Side-chain replacements in a nanobody against a Streptomyces DUF6303 protein

A tryptophan in a loop beside a β-sheet marks the site considered here, on a DUF6303 family protein from an unclassified Streptomyces. The sequence shown may be one domain of that protein, and the binder is a 118-residue nanobody (VHH). All structures and binding outcomes are computational predictions, and none has been measured.

Target: MFRAQMTNSGDSWCLYVVLLGVEHWPQRVWPSGHGVPTLVERAQALADMGYEIAPAEWWSWGEYGTDPVDPAGHAALYASVQVIRVSLVASR

Starting nanobody: EVQLQESGGGLVQAGGSLRLSCAASGSTSGIVIEGWYRQAPGKQREVVAVIFIDGTIDYVDSVKGRFTISRDNAKNTVYLQMNSLKPEDTAVYYCNVVIGGSGFEQEWGKGTLVTVSS

Predicted complex (target, then binder):
Amino acid sequence: MFRAQMTNSGDSWCLYVVLLGVEHWPQRVWPSGHGVPTLVERAQALADMGYEIAPAEWWSWGEYGTDPVDPAGHAALYASVQVIRVSLVASR
Amino acid sequence: EVQLQESGGGLVQAGGSLRLSCAASGSTSGIVIEGWYRQAPGKQREVVAVIFIDGTIDYVDSVKGRFTISRDNAKNTVYLQMNSLKPEDTAVYYCNVVIGGSGFEQEWGKGTLVTVSS
Repeated sequence: MFRAQMTNSGDSWCLYVVLLGVEHWPQRVWPSGHGVPTLVERAQALADMGYEIAPAEWWSWGEYGTDPVDPAGHAALYASVQVIRVSLVASR
Repeated sequence: EVQLQESGGGLVQAGGSLRLSCAASGSTSGIVIEGWYRQAPGKQREVVAVIFIDGTIDYVDSVKGRFTISRDNAKNTVYLQMNSLKPEDTAVYYCNVVIGGSGFEQEWGKGTLVTVSS
């Protein structure tokens, strides 16, 4: 199983699959103003990357990036879920 | 935007210990994954240990029970305590962070050499 994680900066969102030791991770960025990607949008992005949410797993949410220099700003958010690689047609 | 400085590498005999430090500065509030990687001569860079933002920790099997990753949030510093060192642990060790947000980015330290002699 793999970890997928979704984070925001302001009102822009990025979803990626964590591939430790790999320089470039599969990812999808939604533009500013889109809002929180819907469950369908997240599932489609993961499918486009070759992944699906693992059986009996669900999105877990938290806050991050709290900084005392931005006391009136919104917290940044993350979400994570376990995913599995979708089997592709075997080779050659 | 984030600068990483490793320290603590050096020459040590097999069975010995070292502690590596990675001090982060700059815009560190966006960090969502922190870790240590290593690259031995002629090999690909490999993960050693990582801390995720939710506190989850993961180690490569070859260092489990010997290495411990930890974080001091007040100092923005991540440590790698390396015990029971083996010649196979000889590598350049790199600190790495993943910055969350709208454009996924990684930042790497310059690396610190660890040499384990028999």

Residues are numbered sequentially along each chain, not by an antibody scheme. In the starting model, binder I33, V98 and F104 gather around that tryptophan, target W25. Framework residues Y37 and V47 lie against target G21 and L20, respectively. CDR1 meets target Y64 and G65, CDR2 reaches R3, V18, L20, Y64 and Y78, and CDR3 extends to T7 and S12. Every replacement is in the binder, and each mutant is made from and compared with the current lead, initially the starting design.

Mutant 1. The pair D54→T (CDR2) and G101→D (CDR3) is predicted to be deleterious. T54 still rests against target Y78 but, being uncharged, cannot keep the salt bridge to target R3. G101 uses its backbone to hydrogen-bond with target T7, whereas D101 only grazes target S9. Losing the charge pair is a plausible cause, although the two replacements are not separated.

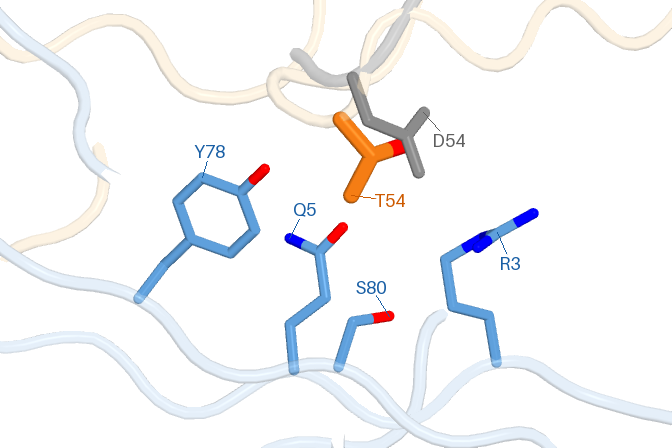
D54→T with target R3, Q5, Y78 and S80, showing the old side chain in gray, the new one in orange and target residues in blue. The close-ups each come from a single predicted structure, whose polar contacts are dashed; the description keeps to bonds found in a majority of the models.

Mutant 2. S102→D in CDR3 is predicted to be neutral, leaving the current lead in place. The serine lies against target S12, and the aspartate touches S9 as well. Neither small polar neighbor offers a complementary charge, which may be why the carboxylate adds little.

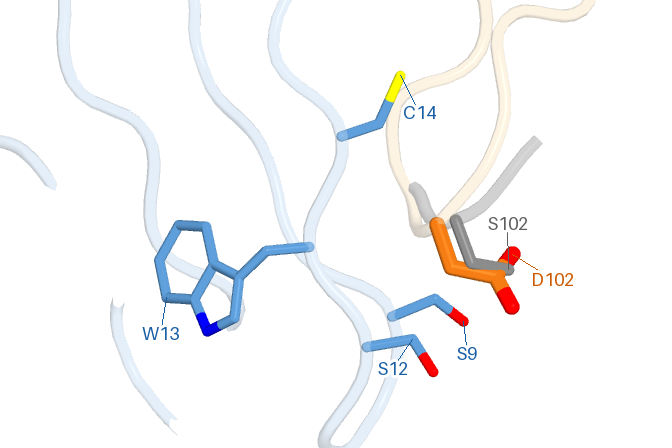
S102→D beside target S9, S12, W13 and C14.

Mutant 3. For I53→H in CDR2, the predicted effect is neutral. Isoleucine contacts both target Y64 and Y78, while histidine keeps only Y64. A flat ring against one tyrosine may be a fair exchange for an aliphatic contact with both.

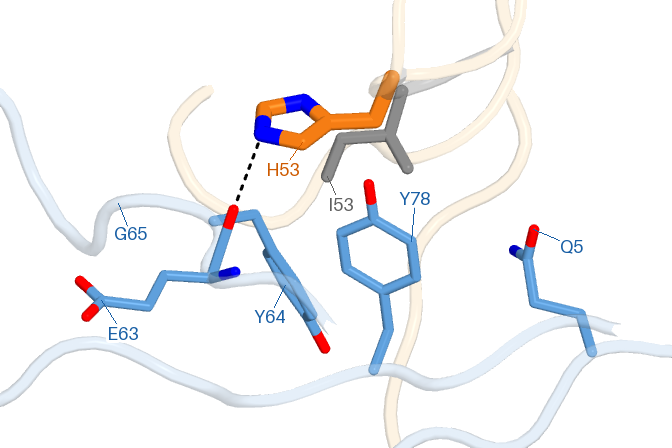
I53→H near target Q5, Y64 and Y78.

Mutant 4. S102→P is predicted to be harmless but brings no gain. Proline keeps the contact with target S12 and adds target S9, C14 and V29. Its nonpolar ring suits the last two and restricts the loop backbone, so the contacts do not explain the lack of benefit.

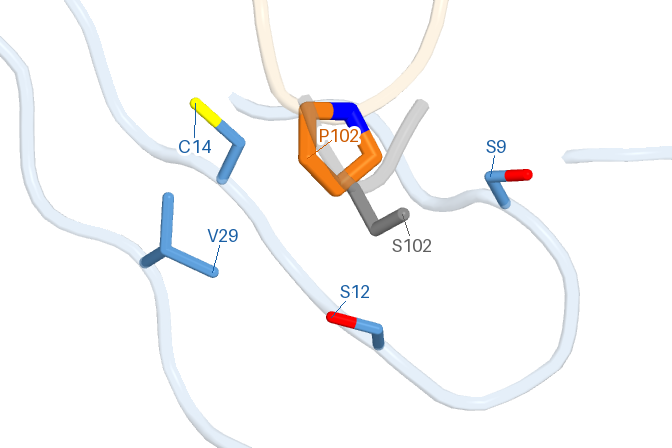
S102→P with target S9, S12, C14 and V29.

Mutant 5. Together, G100→V and F104→R in CDR3 are predicted to leave stability about unchanged. Where glycine only brushes target T7 and Y64, valine settles against target C14 and Y16. Arginine gives up the aromatic contact with target W25 and finds no lasting partner. Binder S29 also leaves target G65, and the bond from binder G101 to target T7 disappears. The new nonpolar contact may offset these losses.

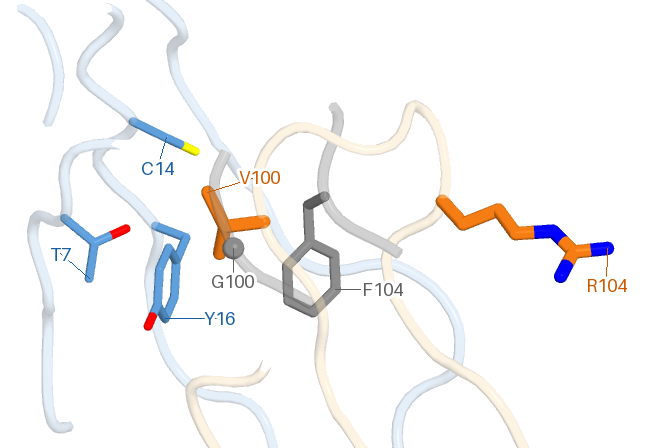
G100→V and F104→R near target T7, C14 and Y16, with the old binder laid onto the new pose.

Mutant 6. Combining F52→G (CDR2) with S102→L (CDR3) is predicted to be neutral. Removing the phenyl ring ends its contacts with target R3 and V18, while leucine spreads from target S12 onto S9 and W13. Either the ring contributes little or the leucine compensates for it.

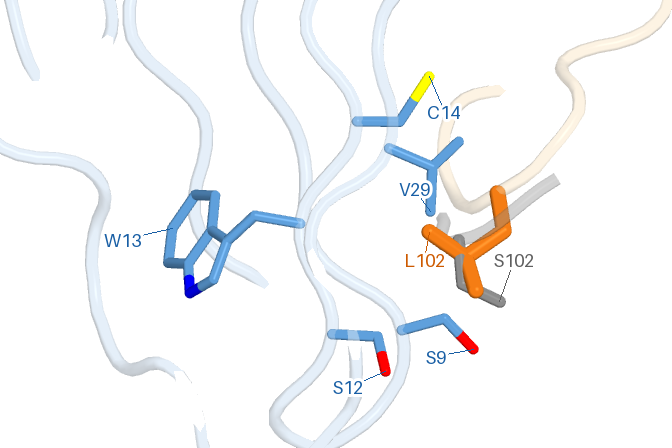
S102→L among target S9, S12, W13, C14 and V29.

Mutant 7. F52→Y with G101→T is predicted neither to stabilize nor to destabilize the complex. Tyrosine covers target R3 and V18 as phenylalanine does, with no evident role for its hydroxyl. At position 101 the backbone hydrogen bond moves from target T7 to S9, apparently an even trade.

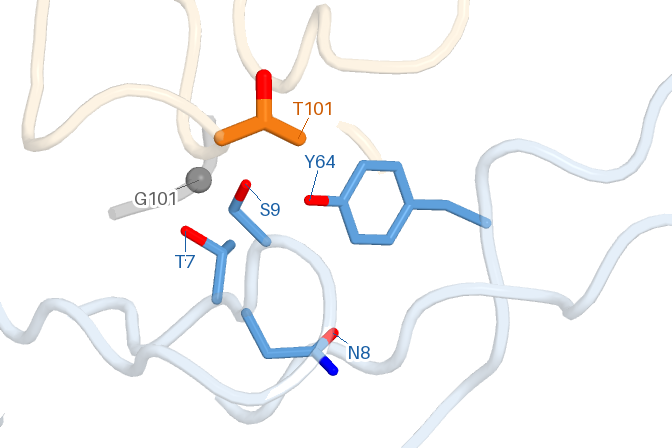
G101→T beside target T7, N8, S9 and Y64.

Mutant 8. V50→K in CDR2 is predicted to destabilize the complex. Valine sits against target L20, but the longer lysine reaches W25 instead. Binder V32, I33 and V47 pick up contacts with target T7, Y16 and G21, respectively, while binder Y37 loses G21. A long, charged side chain probably fits poorly in this nonpolar patch and shifts the surrounding interface.

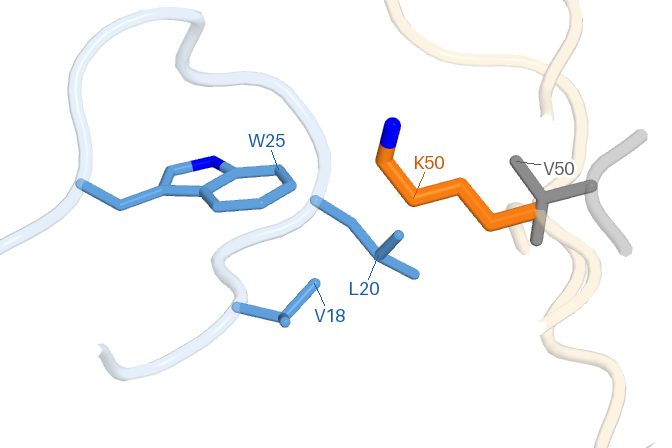
V50→K with target V18, L20 and W25.

Mutant 9. The replacements I53→L and G100→L are jointly predicted to be harmful. L53 keeps target Y64 and Y78 and adds Q5. L100 lies against target T7, C14 and Y16 and makes a backbone hydrogen bond to S9, while binder T56 gains a hydrogen bond to target R3. The S29 contact with target G65 and the G101 bond to target T7 are lost, but the neutral mutant 5 loses them too. Crowding by the leucines is possible, though the contacts give no clear cause.

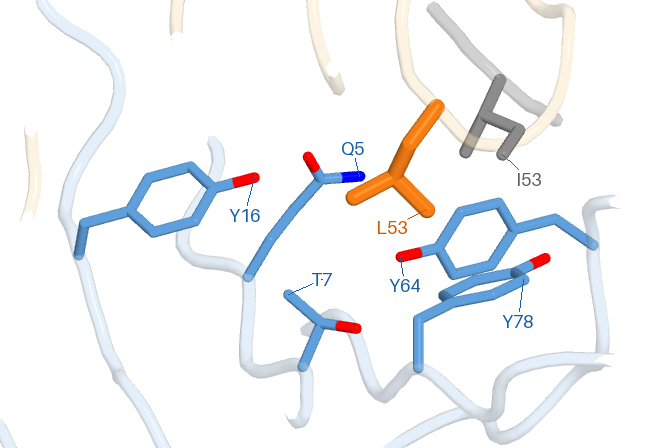
I53→L near target Q5, T7, Y16, Y64 and Y78.

Mutant 10. In CDR1, S29→N plus I31→V is predicted to be neutral. N29 keeps the contact with target G65, adds a main-chain hydrogen bond to it and extends to T66. The shorter V31 loses a marginal contact with target Y64, and binder D54 comes away from target Y78. These small changes seem to cancel.

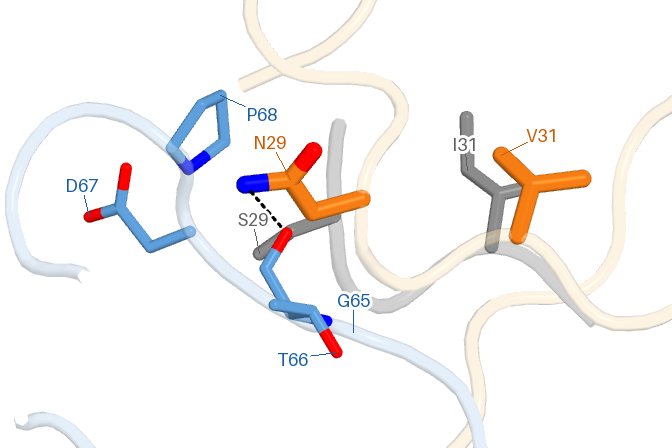
S29→N and I31→V by target G65, T66, D67 and P68.

Mutant 11. A neutral effect is also predicted for G101→A with F104→G. A101 loses the bond to target T7 and just reaches S9. G104 leaves target W25 and only skims C14, Y16 and Q27. Binder G103 gains a backbone hydrogen bond to target Q27, while binder Y37 loses target G21. The phenyl ring at 104 therefore seems dispensable, at least when the loop can rearrange.

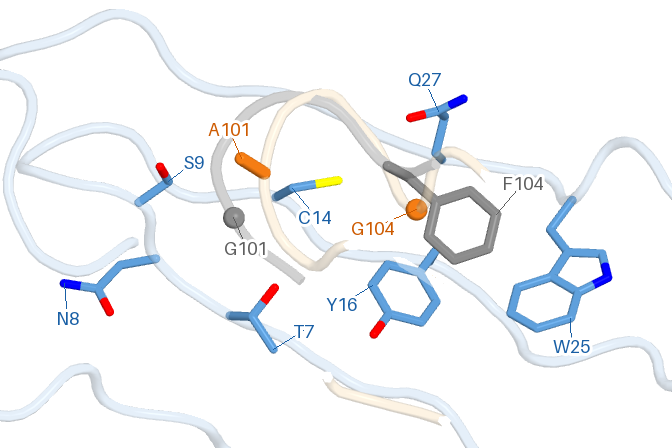
G101→A and F104→G near target T7, S9, C14, Y16, W25 and Q27.

Mutant 12. On its own, G101→L is predicted to be harmless, without improving on the current lead. The backbone bond to target T7 gives way to leucine lying against target S9. That bond appears expendable, which points toward D54→T in mutant 1 without excluding a cost from the charge of D101.

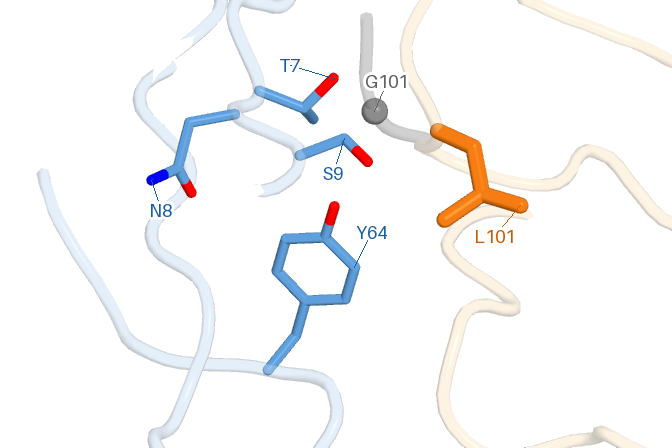
G101→L with target T7, N8, S9 and Y64.

Mutant 13. G101→W is predicted to be neutral. The backbone at 101 now bonds to target S9, and binder G100 takes over the bond to target T7. The loop seems able to accommodate even an indole by shifting its hydrogen bonds, but gains nothing from the bulk.

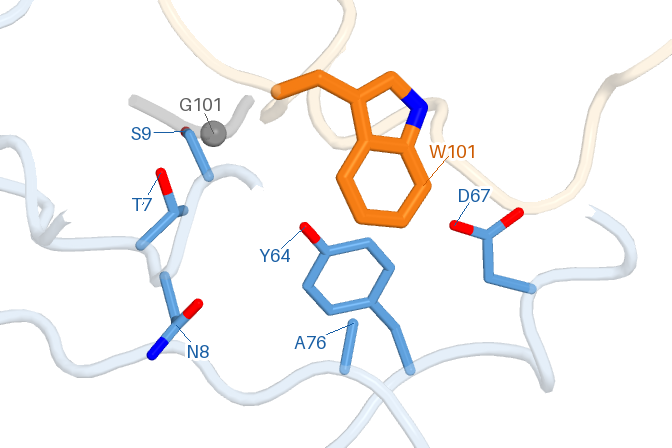
G101→W near target T7, S9, Y64, D67 and A76.

Mutant 14. T56→I (CDR2) and G101→N are predicted to be neutral in combination. Isoleucine, like threonine, is only at the fringe of target R3. Asparagine loses the bond to target T7 and lightly touches S9 and C14. Neither new side chain engages the target closely, consistent with the unchanged outcome.

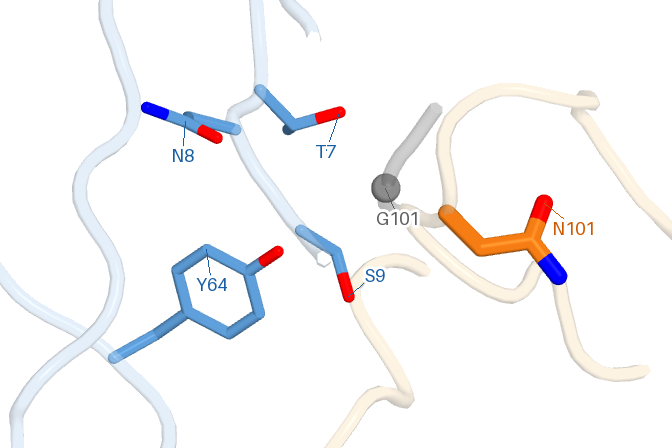
G101→N beside target T7, N8, S9 and Y64.

Mutant 15. V50→A is predicted to be beneficial, and this mutant becomes the current lead. Alanine contacts target L20 just as valine does, so the contacts alone do not explain the gain. Together with the lysine result, it suggests that space here is tight and that a smaller nonpolar side chain lets the surfaces settle together.

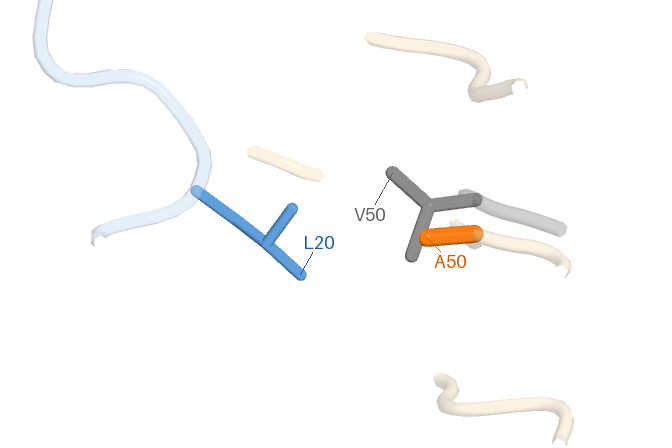
V50→A against target L20.

Mutant 16. Added to A50, G30→Y (CDR1) and F104→V are predicted to stabilize the complex, and both are carried forward. Glycine hardly reaches target Y64, whereas tyrosine lies against it. In the current lead F104 contacts target Y16, W25 and Q27, and valine keeps the first two. Binder Q106 gains contact with target W25, while A50 loses target L20. Tyrosine pairing and a more compact fit at W25 could each contribute, and neither is tested alone.

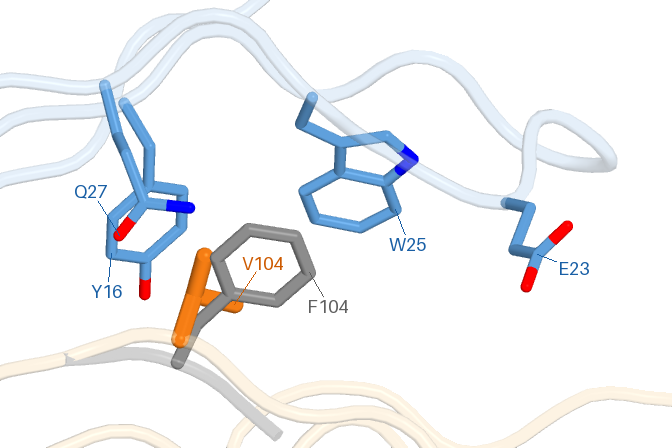
F104→V with target Y16, E23, W25 and Q27.

Mutant 17. T56→Y with G103→S (CDR3) is predicted to be helpful, and the pair joins the current lead. Tyrosine turns a glancing contact with target R3 into a firm one, as suits an aromatic ring beside arginine. S103, like the glycine, only grazes target C14 and Q27, and binder A50 regains target L20. Y56 makes the more visible change, but serine may also help by restricting the loop.

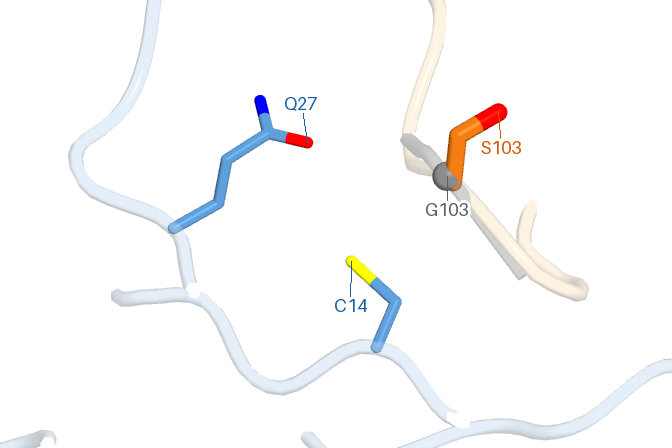
G103→S near target C14 and Q27.

Mutant 18. Y30→L with S103→Y is predicted to be deleterious and is not kept. In the current lead Y30 spans target Y64, G65 and A76, but leucine retains only Y64. Y103 remains peripheral to target C14, Q27 and V29, although binder V104 gains a backbone hydrogen bond to target Q27. Reduced coverage at position 30 is a likely cause, though a cost from the bulkier 103 is not excluded.

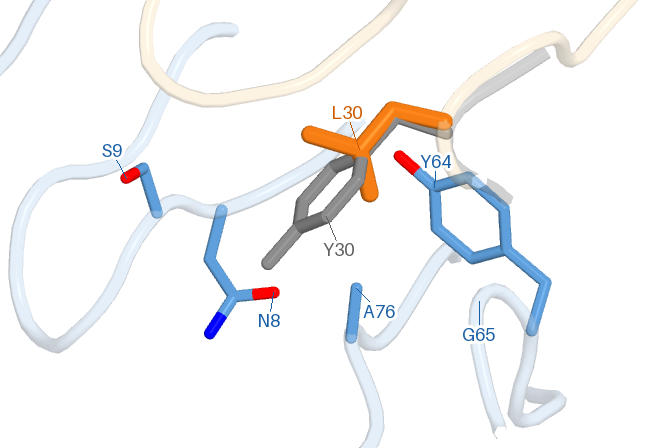
Y30→L beside target S9, Y64, G65 and A76.

The best design is mutant 17, which carries G30→Y, V50→A, T56→Y, G103→S and F104→V. It is predicted to bind far better than the starting nanobody, and its interface is modelled with confidence.

Final nanobody: EVQLQESGGGLVQAGGSLRLSCAASGSTSYIVIEGWYRQAPGKQREVVAAIFIDGYIDYVDSVKGRFTISRDNAKNTVYLQMNSLKPEDTAVYYCNVVIGGSSVEQEWGKGTLVTVSS

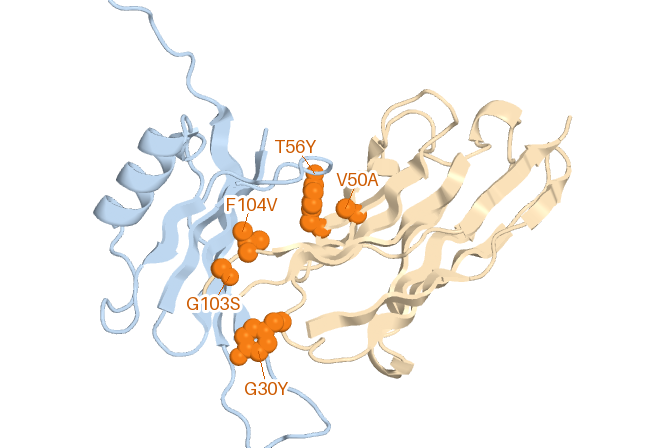
The final complex, with the target in pale blue, the binder in pale orange and side chains that differ from the start as orange spheres.

For this target, the predictions favor nonpolar cover over W25, V18 and L20, supplied by binder I33, V47, A50, F52, V98 and V104. Position 50 does best when small, and valine is sufficient at 104. Binder Y37 and Q106 border this patch with hydrogen bonds to the target backbone from G21 to E23. At target Y64, the favored arrangement is a broad aromatic side chain at binder 30, supported by V32 and I53, with S29 bonding to target G65. Target R3 is best met by an acidic residue at 54 and an aromatic one at 56, although support for positions 30, 54, 56 and 104 comes only from paired replacements.

The predictions disfavor lysine at 50 and the combinations T54 with D101, L53 with L100, and L30 with Y103. Positions 101 and 102, which face target T7, S9 and S12, tolerate varied side chains, but extra contact there brings no predicted gain in binding.